User: The target is the putative ATP synthase subunit epsilon from Fokinia, or possibly one domain of it, and the binder is a nanobody, numbered sequentially along its chain.

Target: MRIYISSPHGKIAECTASKVSFASLNGAMEIMDNHENFIAPLVNTNLTVARTDTSDVIAFDVTSGAIKMDNGECLILLELYKTSDSNY

Starting nanobody: QVQLVESGGGSVQAGGSLRLSCAASGYTGSIFLVGWFRQAPGKEREGVAALNTEDGKTYYADSVKGRFTVSLDNAKNTVYLQMNSLKPEDTALYYCAAFAAEKYESISWDLYTYWGQGTQVTVSA

In silico complex, binder last:
């Protein structure tokens, strides 16, 4: 699935991923290619993106943001966050 | 472009109520989520409440659940935060934010976050 990640300061990443993982109000969620459309806020959650173009995982500690699944495209807006790799 | 204007802040004694408004102007058709955030002096900004503008589903931080209610008036392009049973700990600058997405040339997404300037809420013991 195609991933779009932005912040108020601009685009963070645009990539292809097999999975996006985060915590919702009802527990952990994993988003894959065939996931139904949805919209949710991101509030105090770890968010990970398993890229398919590399073996790397992108990780964020998100204080606030939004996520939207739109017909196989995953849109992630990070308002306040830290990257997990650099003690965020 | 979207502009957000908060109003309805003020001073109130503990146990009181306030209603904040976040009025949107400009092109609002791409907004999919509106959130309320707050920041107290010496603290980091935190999420308070949010509303999915497509289906009306609402979300609340545990600290405000049962006391605060977020709602939407589509005719006025305005999101409200009804704050009941206010506590001194609710004292903060309150902001609304709108999260928007537009598909560019049917092959790419442009993602936007819009902020208001904030409105002060002060709750005295």
């Amino acid at each position: 699935m195609r991933i779009y990640i932005s912040s108020p300061h601009g685009k963070i990443a645009e990539c292809t991923a097999s999975k996006v993982s985060f915590a919702s109000l009802n527990g952990a969620m994993e988003i894959m290619d065939n996931h139904e459309n949805f919209i949710a806020p991101l509030v105090n959650t770890n968010l990970t993106v398993a890229r398919t173009d590399t073996s790397d995982v992108i990780a964020f500690d998100v204080t606030s943001g939004a996520i939207k699944m739109d017909n196989g495209e995953c849109l992630i807006l990070l308002e306040l966050y830290k990257t997990s790799d650099s003690n965020y | 472009q979207v502009q957000l204007v908060e109003s309805g802040g003020g001073s109130v004694q503990a146990g009181g109520s306030l209603r904040l408004s976040c009025a949107a102007s400009g092109y609002t058709g791409s907004i999919f989520l509106v959130g309320w955030f707050r920041q107290a002096p010496g603290k980091e900004r935190e999420g308070v409440a949010a509303l999915n503008t497509e289906d009306g589903k609402t979300y609340y931080a545990d600290s405000v659940k049962g006391r605060f209610t977020v709602s939407l008036d589509n005719a006025k392009n305005t999101v409200y935060l009804q704050m009941n049973s206010l506590k001194p700990e609710d004292t903060a600058l309150y902001y609304c934010a709108a999260f928007a997405a537009e598909k560019y040339e049917s092959i790419s997404w442009d993602l936007y976050t819009y902020w208001g300037q904030g409105t002060q809420v002060t709750v005295s013991a």

Where is the site?

Reply: It lies mostly on the target's strands, where nonpolar I39, P41, A66, L75 and L77 sit alongside charged K68, E73 and E79. Every structure and binding outcome here is computed, not measured.

User: Is the A50W+S108R+D110N variant predicted to bind more strongly than the start?

Reply: Yes, much more strongly, and it becomes the current lead. In CDR2, A50 touches only target P41, whereas tryptophan also reaches L25 and V43. Neither R108 nor N110 in CDR3 makes steady contact. Covering that nonpolar patch probably helps, though this step does not isolate it.

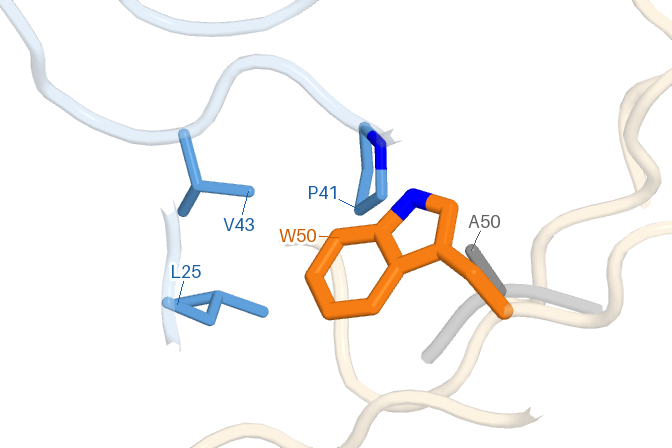
A50W beside target L25, P41 and V43, with the old side chain gray, the new one orange and target residues blue. In every panel, a dashed line is a polar contact in that particular model; the text goes by what most predictions agree on, which may be fewer bonds.

User: Is W50A+S106D+I107G worse at binding than the current lead?

Reply: Yes, it is predicted to be far worse. Alanine gives up target L25 and V43, and binder T113 loses its hydrogen bond to target E79. CDR3 positions 106 and 107 have little contact before or after, so the missing ring is the likeliest cause.

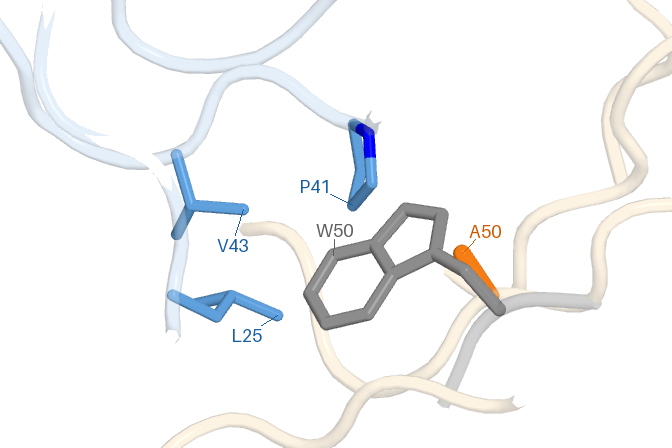
W50A with target L25, P41 and V43.

User: Does L33M+L111V+T113L tend to improve or spoil binding?

Reply: It spoils predicted binding badly. M33 in CDR1 adds target A40, but in CDR3 the shorter V111 loses target S6 and L75, and L113 cannot hydrogen-bond to E79. The nanobody also shifts, weakening its CDR2 packing, so blame is hard to assign.

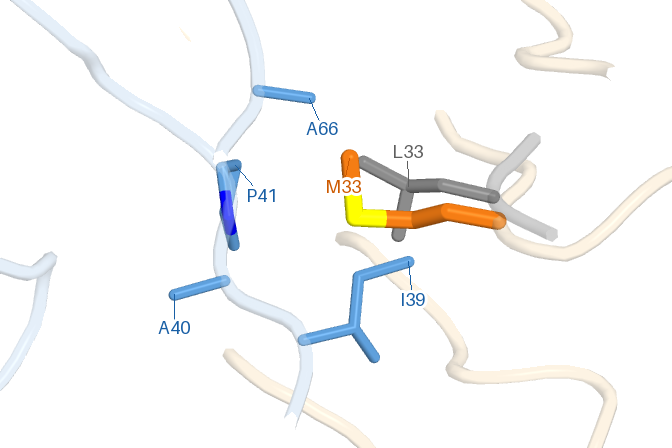
L33M with target I39, A40, P41 and A66.

User: Is W50A+E54G+S106G predicted to bind more strongly?

Reply: No, it appears much weaker. Position 50 again retreats to target P41 alone, while glycine at 54 in CDR2 loses both the packing against target I39 and the salt bridge to K68. Position 106 stays out of contact.

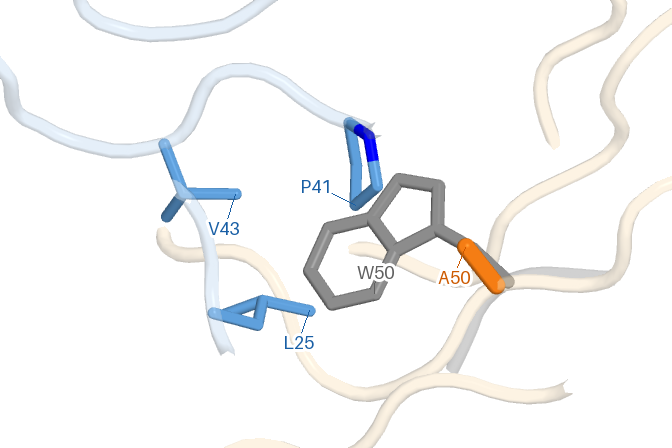
W50A shown against target L25, P41 and V43.

User: Is L33I+E54R+F99S worse than the current lead?

Reply: Yes, far worse in the predictions, with no reliable placement on the target. In the lead, L33 rests on target I39 and P41, and F99 in CDR3 covers G65, A66 and L77. Serine would leave that surface exposed, and R54 would face the like-charged target K68.

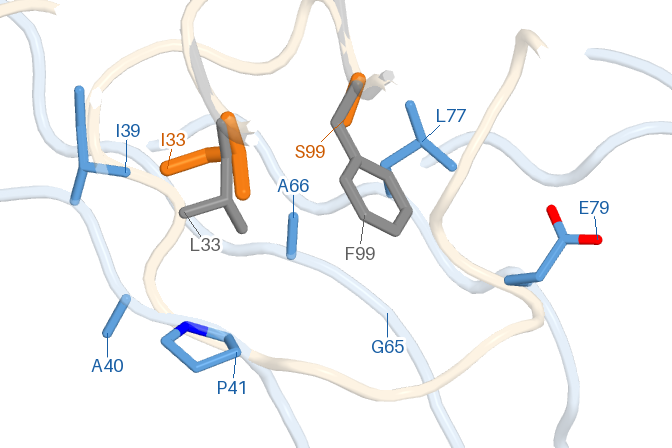
L33I and F99S laid onto the earlier design's pose, with target I39, P41, G65, A66 and L77.

User: Does L33A+K103F+L111I improve or spoil binding?

Reply: It is expected to spoil it greatly, and the nanobody sits differently. A33 loses target I39, F103 in CDR3 forfeits lysine's salt bridge to E73, and I111 trades S6 and L75 for A66. Losing several anchors together may explain the move.

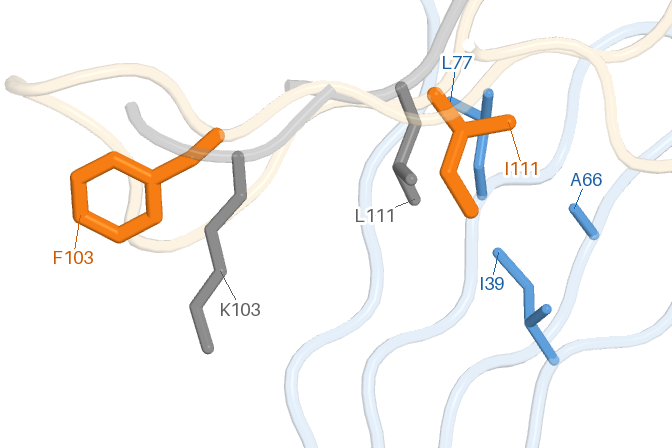
L111I and K103F, with the old binder laid onto the new pose, near target I39, A66 and L77.

User: Is F32L+F99L+L111D predicted to bind more strongly?

Reply: No, it appears far weaker, and its position is uncertain. The lead's F32, in CDR1, lies against target I39, A66 and K68. Both phenylalanines shrink, and aspartate would put a charge against target L75 and L77, which is usually costly.

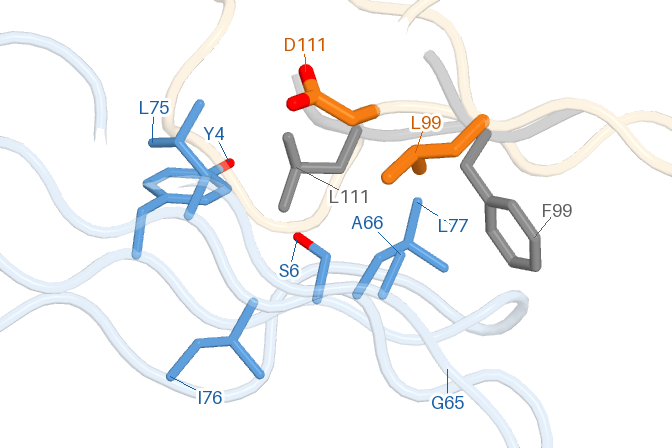
L111D and F99L laid onto the earlier design's pose, with target G65, A66, L75 and L77.

User: Is Y104D+I107G+L111M worse than the current lead?

Reply: No, it is predicted to be better, and becomes the new lead. L111 touches target S6, L75 and L77; methionine keeps these and adds Y4, I5 and I76. Its long, flexible chain plausibly fits the strands more closely. Positions 104 and 107 make no steady contact either way, but could influence CDR3's shape.

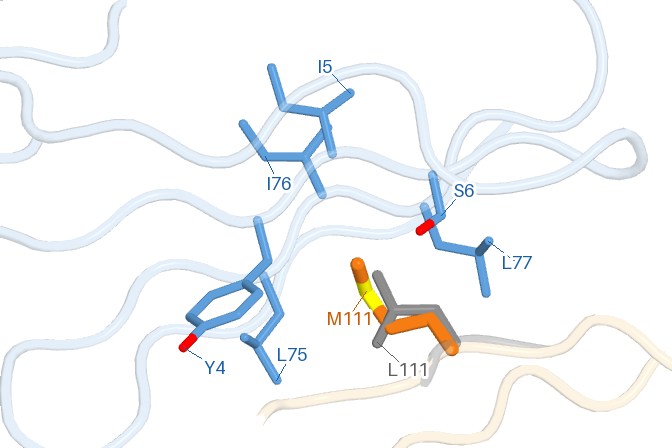
L111M with target Y4, I5, S6, L75, I76 and L77.

User: Does L33P+W50L+Y112H improve or spoil binding?

Reply: It severely spoils predicted binding, leaving no dependable pose. Proline may distort CDR1 where L33 meets target I39, P41 and A66, and leucine offers less surface than W50. Y112 in CDR3 only grazes target L77 in the lead.

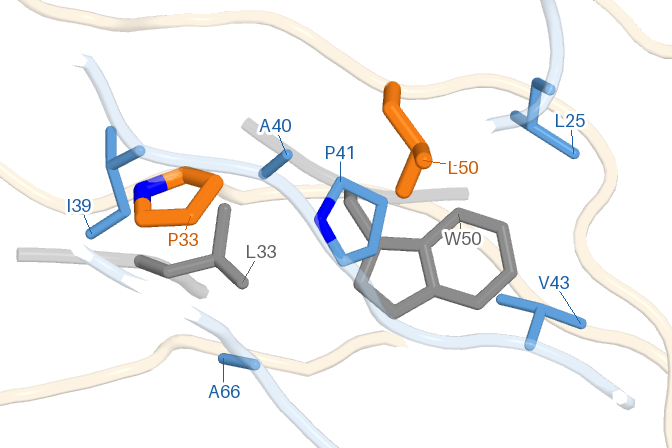
L33P and W50L with target L25, I39, P41, V43 and A66.

User: Is K57R+Y59I+Y112S predicted to bind more strongly?

Reply: No, it appears comparable, so the lead stays. In CDR2, I59 keeps tyrosine's packing on target L25 and P41 but loses its hydrogen bond to the I39 backbone, suggesting that bond is dispensable. Positions 57 and 112 are marginal to the interface before and after.

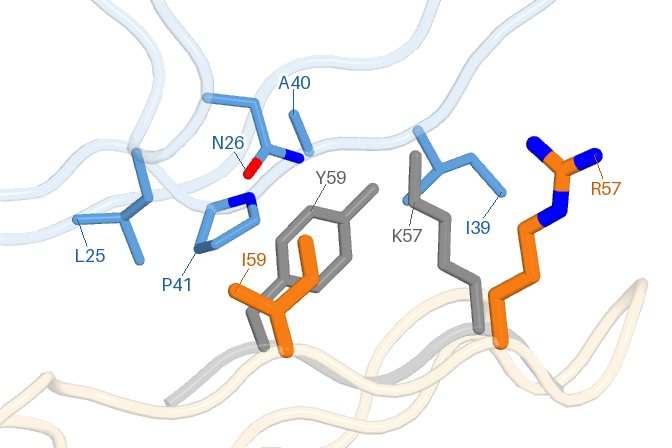
Y59I and K57R with target L25, N26, I39 and P41.

User: Is W50A+F99L+M111L worse than the current lead?

Reply: Yes, it is modelled as far worse. A50 has no steady contact, L99 loses target G65, and L111 loses Y4 and I5. Nonpolar packing thins in separate places at once.

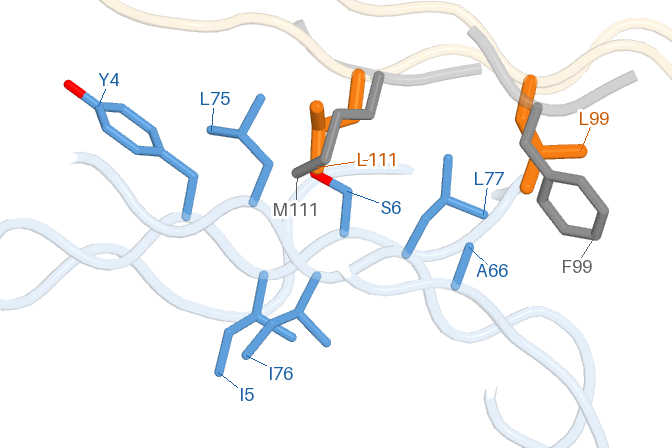
M111L and F99L with target Y4, I5, A66, L75 and L77.

User: Does W50M+E54G+Y59N improve or spoil binding?

Reply: It spoils it heavily, by prediction. M50 reaches only target P41, and G54 loses I39 and K68. N59 gains a hydrogen bond to target N26 but gives up P41 and the I39 backbone. The new polar contact seems a poor exchange for CDR2's aromatic cover.

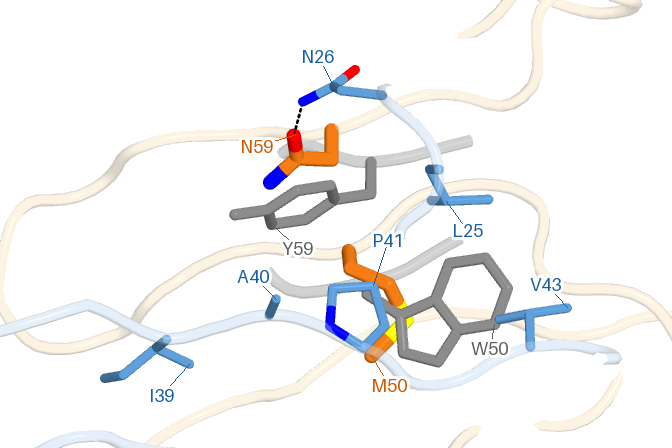
Y59N and W50M with target L25, N26, I39, P41 and V43.

User: Is F32V+E54Y+R108H predicted to bind more strongly?

Reply: No, it appears much weaker. V32 no longer reaches target A66, and Y54 loses the K68 salt bridge and only brushes I39. In this lead, R108 pairs with target E14, though close to the positive K11; histidine loses that pairing. Any of these could contribute.

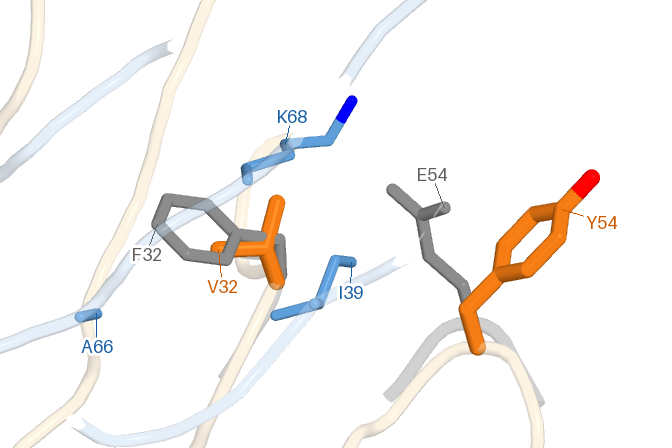
F32V and E54Y with target I39, A66 and K68.

User: Is F32L+L33W+Y112W worse than the current lead?

Reply: Yes, the prediction is far worse. L32 loses target A66, W33 keeps leucine's partners, and W112 still only skims L77. Binder E54 and Y59 lose their packing and hydrogen bond with target I39, perhaps because the bulky W33 crowds them.

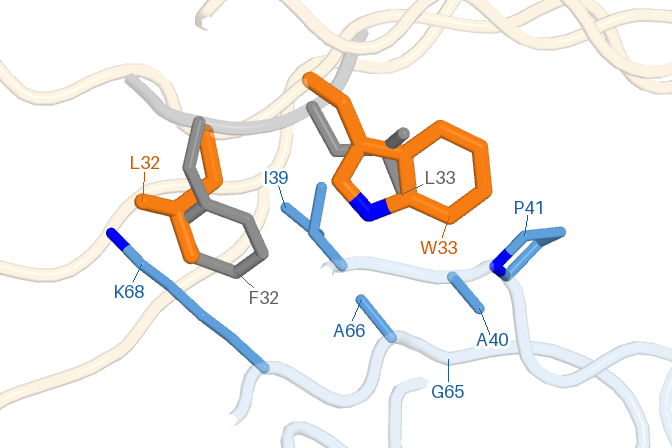
L33W and F32L with target I39, P41, A66 and K68.

User: Does Y59G+F99R+R108L improve or spoil binding?

Reply: It spoils computed binding by a wide margin. G59 loses its target contacts, and L108 loses the E14 salt bridge. R99 hydrogen-bonds to target S64 and the G65 backbone and pairs with E79, but leaves A66. Those polar gains apparently cannot offset the losses.

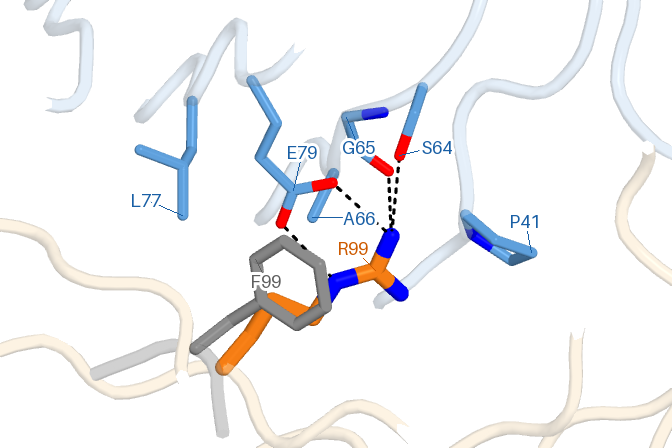
F99R with target S64, G65, A66, L77 and E79.

User: Is E54F+R108H+T113V predicted to bind more strongly?

Reply: No, it appears about equal, and the lead is unchanged. The salt bridges to target K68 and E14 go, as does T113's hydrogen bond to E79. However, F54 still lies against target I39, and V113 contacts P8, L77 and E79. Those polar links seem replaceable when packing remains.

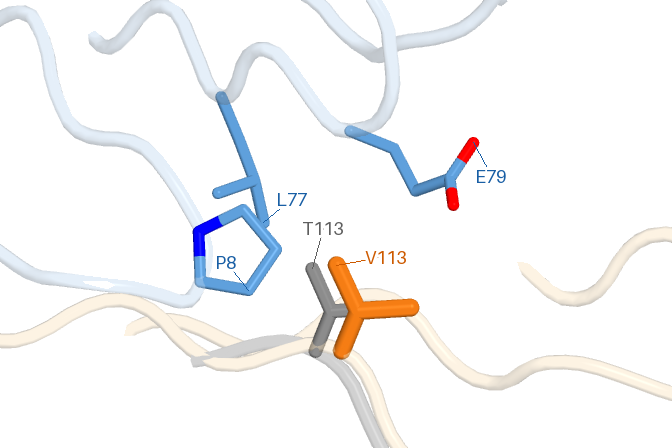
T113V with target P8, L77 and E79.

User: Is A100S+Y112D+T113P worse than the current lead?

Reply: Yes, it is predicted to be worse. P113 touches target P8 and L77 but leaves E79, and framework W115 loses its hydrogen bond there. S100 loses a faint touch on target L77, while D112 keeps one. Proline may strain CDR3, but the contacts single out no cause.

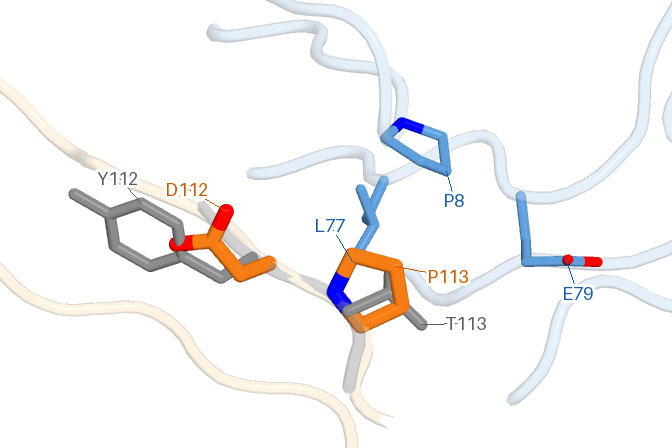
T113P and Y112D with target P8, L77 and E79.

User: Does E54G+F99L+M111L improve or spoil binding?

Reply: It is expected to spoil it greatly. G54 loses target I39 and K68, L99 keeps only L77, and L111 loses Y4 and I5. W50 is still present, so it apparently cannot carry the interface alone.

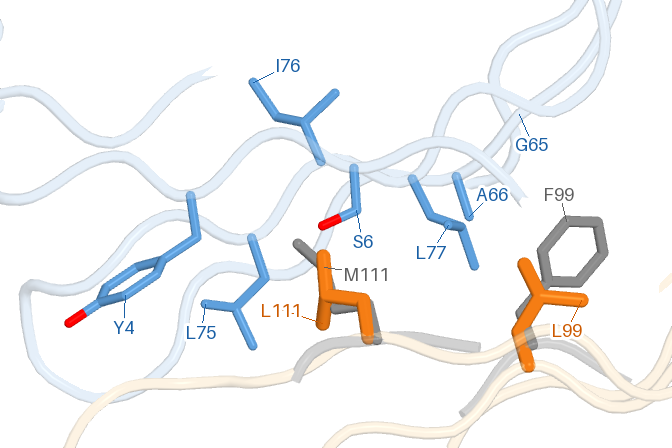
M111L and F99L with target Y4, G65, A66, L75 and L77.

User: Which design is best overall?

Reply: The one carrying A50W+S108R+D110N and Y104D+I107G+L111M. It is predicted to bind far better than the start, with a confidently modelled interface.

Final nanobody: QVQLVESGGGSVQAGGSLRLSCAASGYTGSIFLVGWFRQAPGKEREGVAWLNTEDGKTYYADSVKGRFTVSLDNAKNTVYLQMNSLKPEDTALYYCAAFAAEKDESGRWNMYTYWGQGTQVTVSA

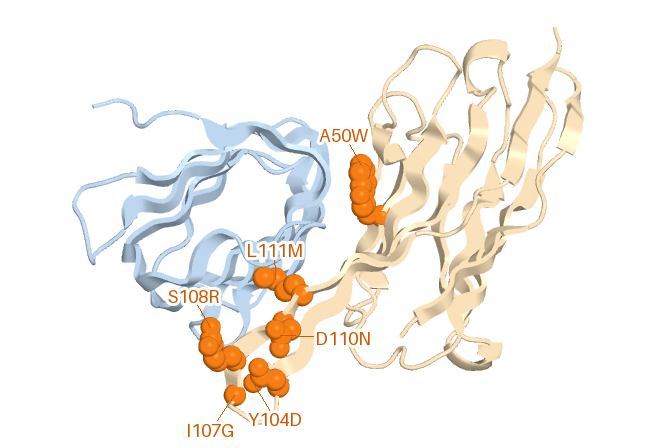
The final complex, with the target pale blue, the binder pale orange and side chains that differ from the start as orange spheres.

User: What does this target want from a binder?

Reply: The predictions favor broad nonpolar cover: tryptophan at binder position 50 over target L25, P41 and V43, methionine at 111 across the strands bearing Y4 and L77, and phenylalanines at 32 and 99 around A66. L33 fits against target I39 and P41, while the untested W109 covers Y4 and L75. Tyrosine or isoleucine suits position 59, glutamate or phenylalanine suits 54, and threonine or valine suits 113.

Polar links to target K68, E14 and E79 look negotiable; K103's bridge to E73 is lost only alongside other anchors, so its value is unclear. The predictions disfavor shrinking 32, 50 or 99, replacing L33, glycine at 54 or 59, charge at 99 or 111, and proline at 113. Because substitutions come in groups, each of these preferences is an inference.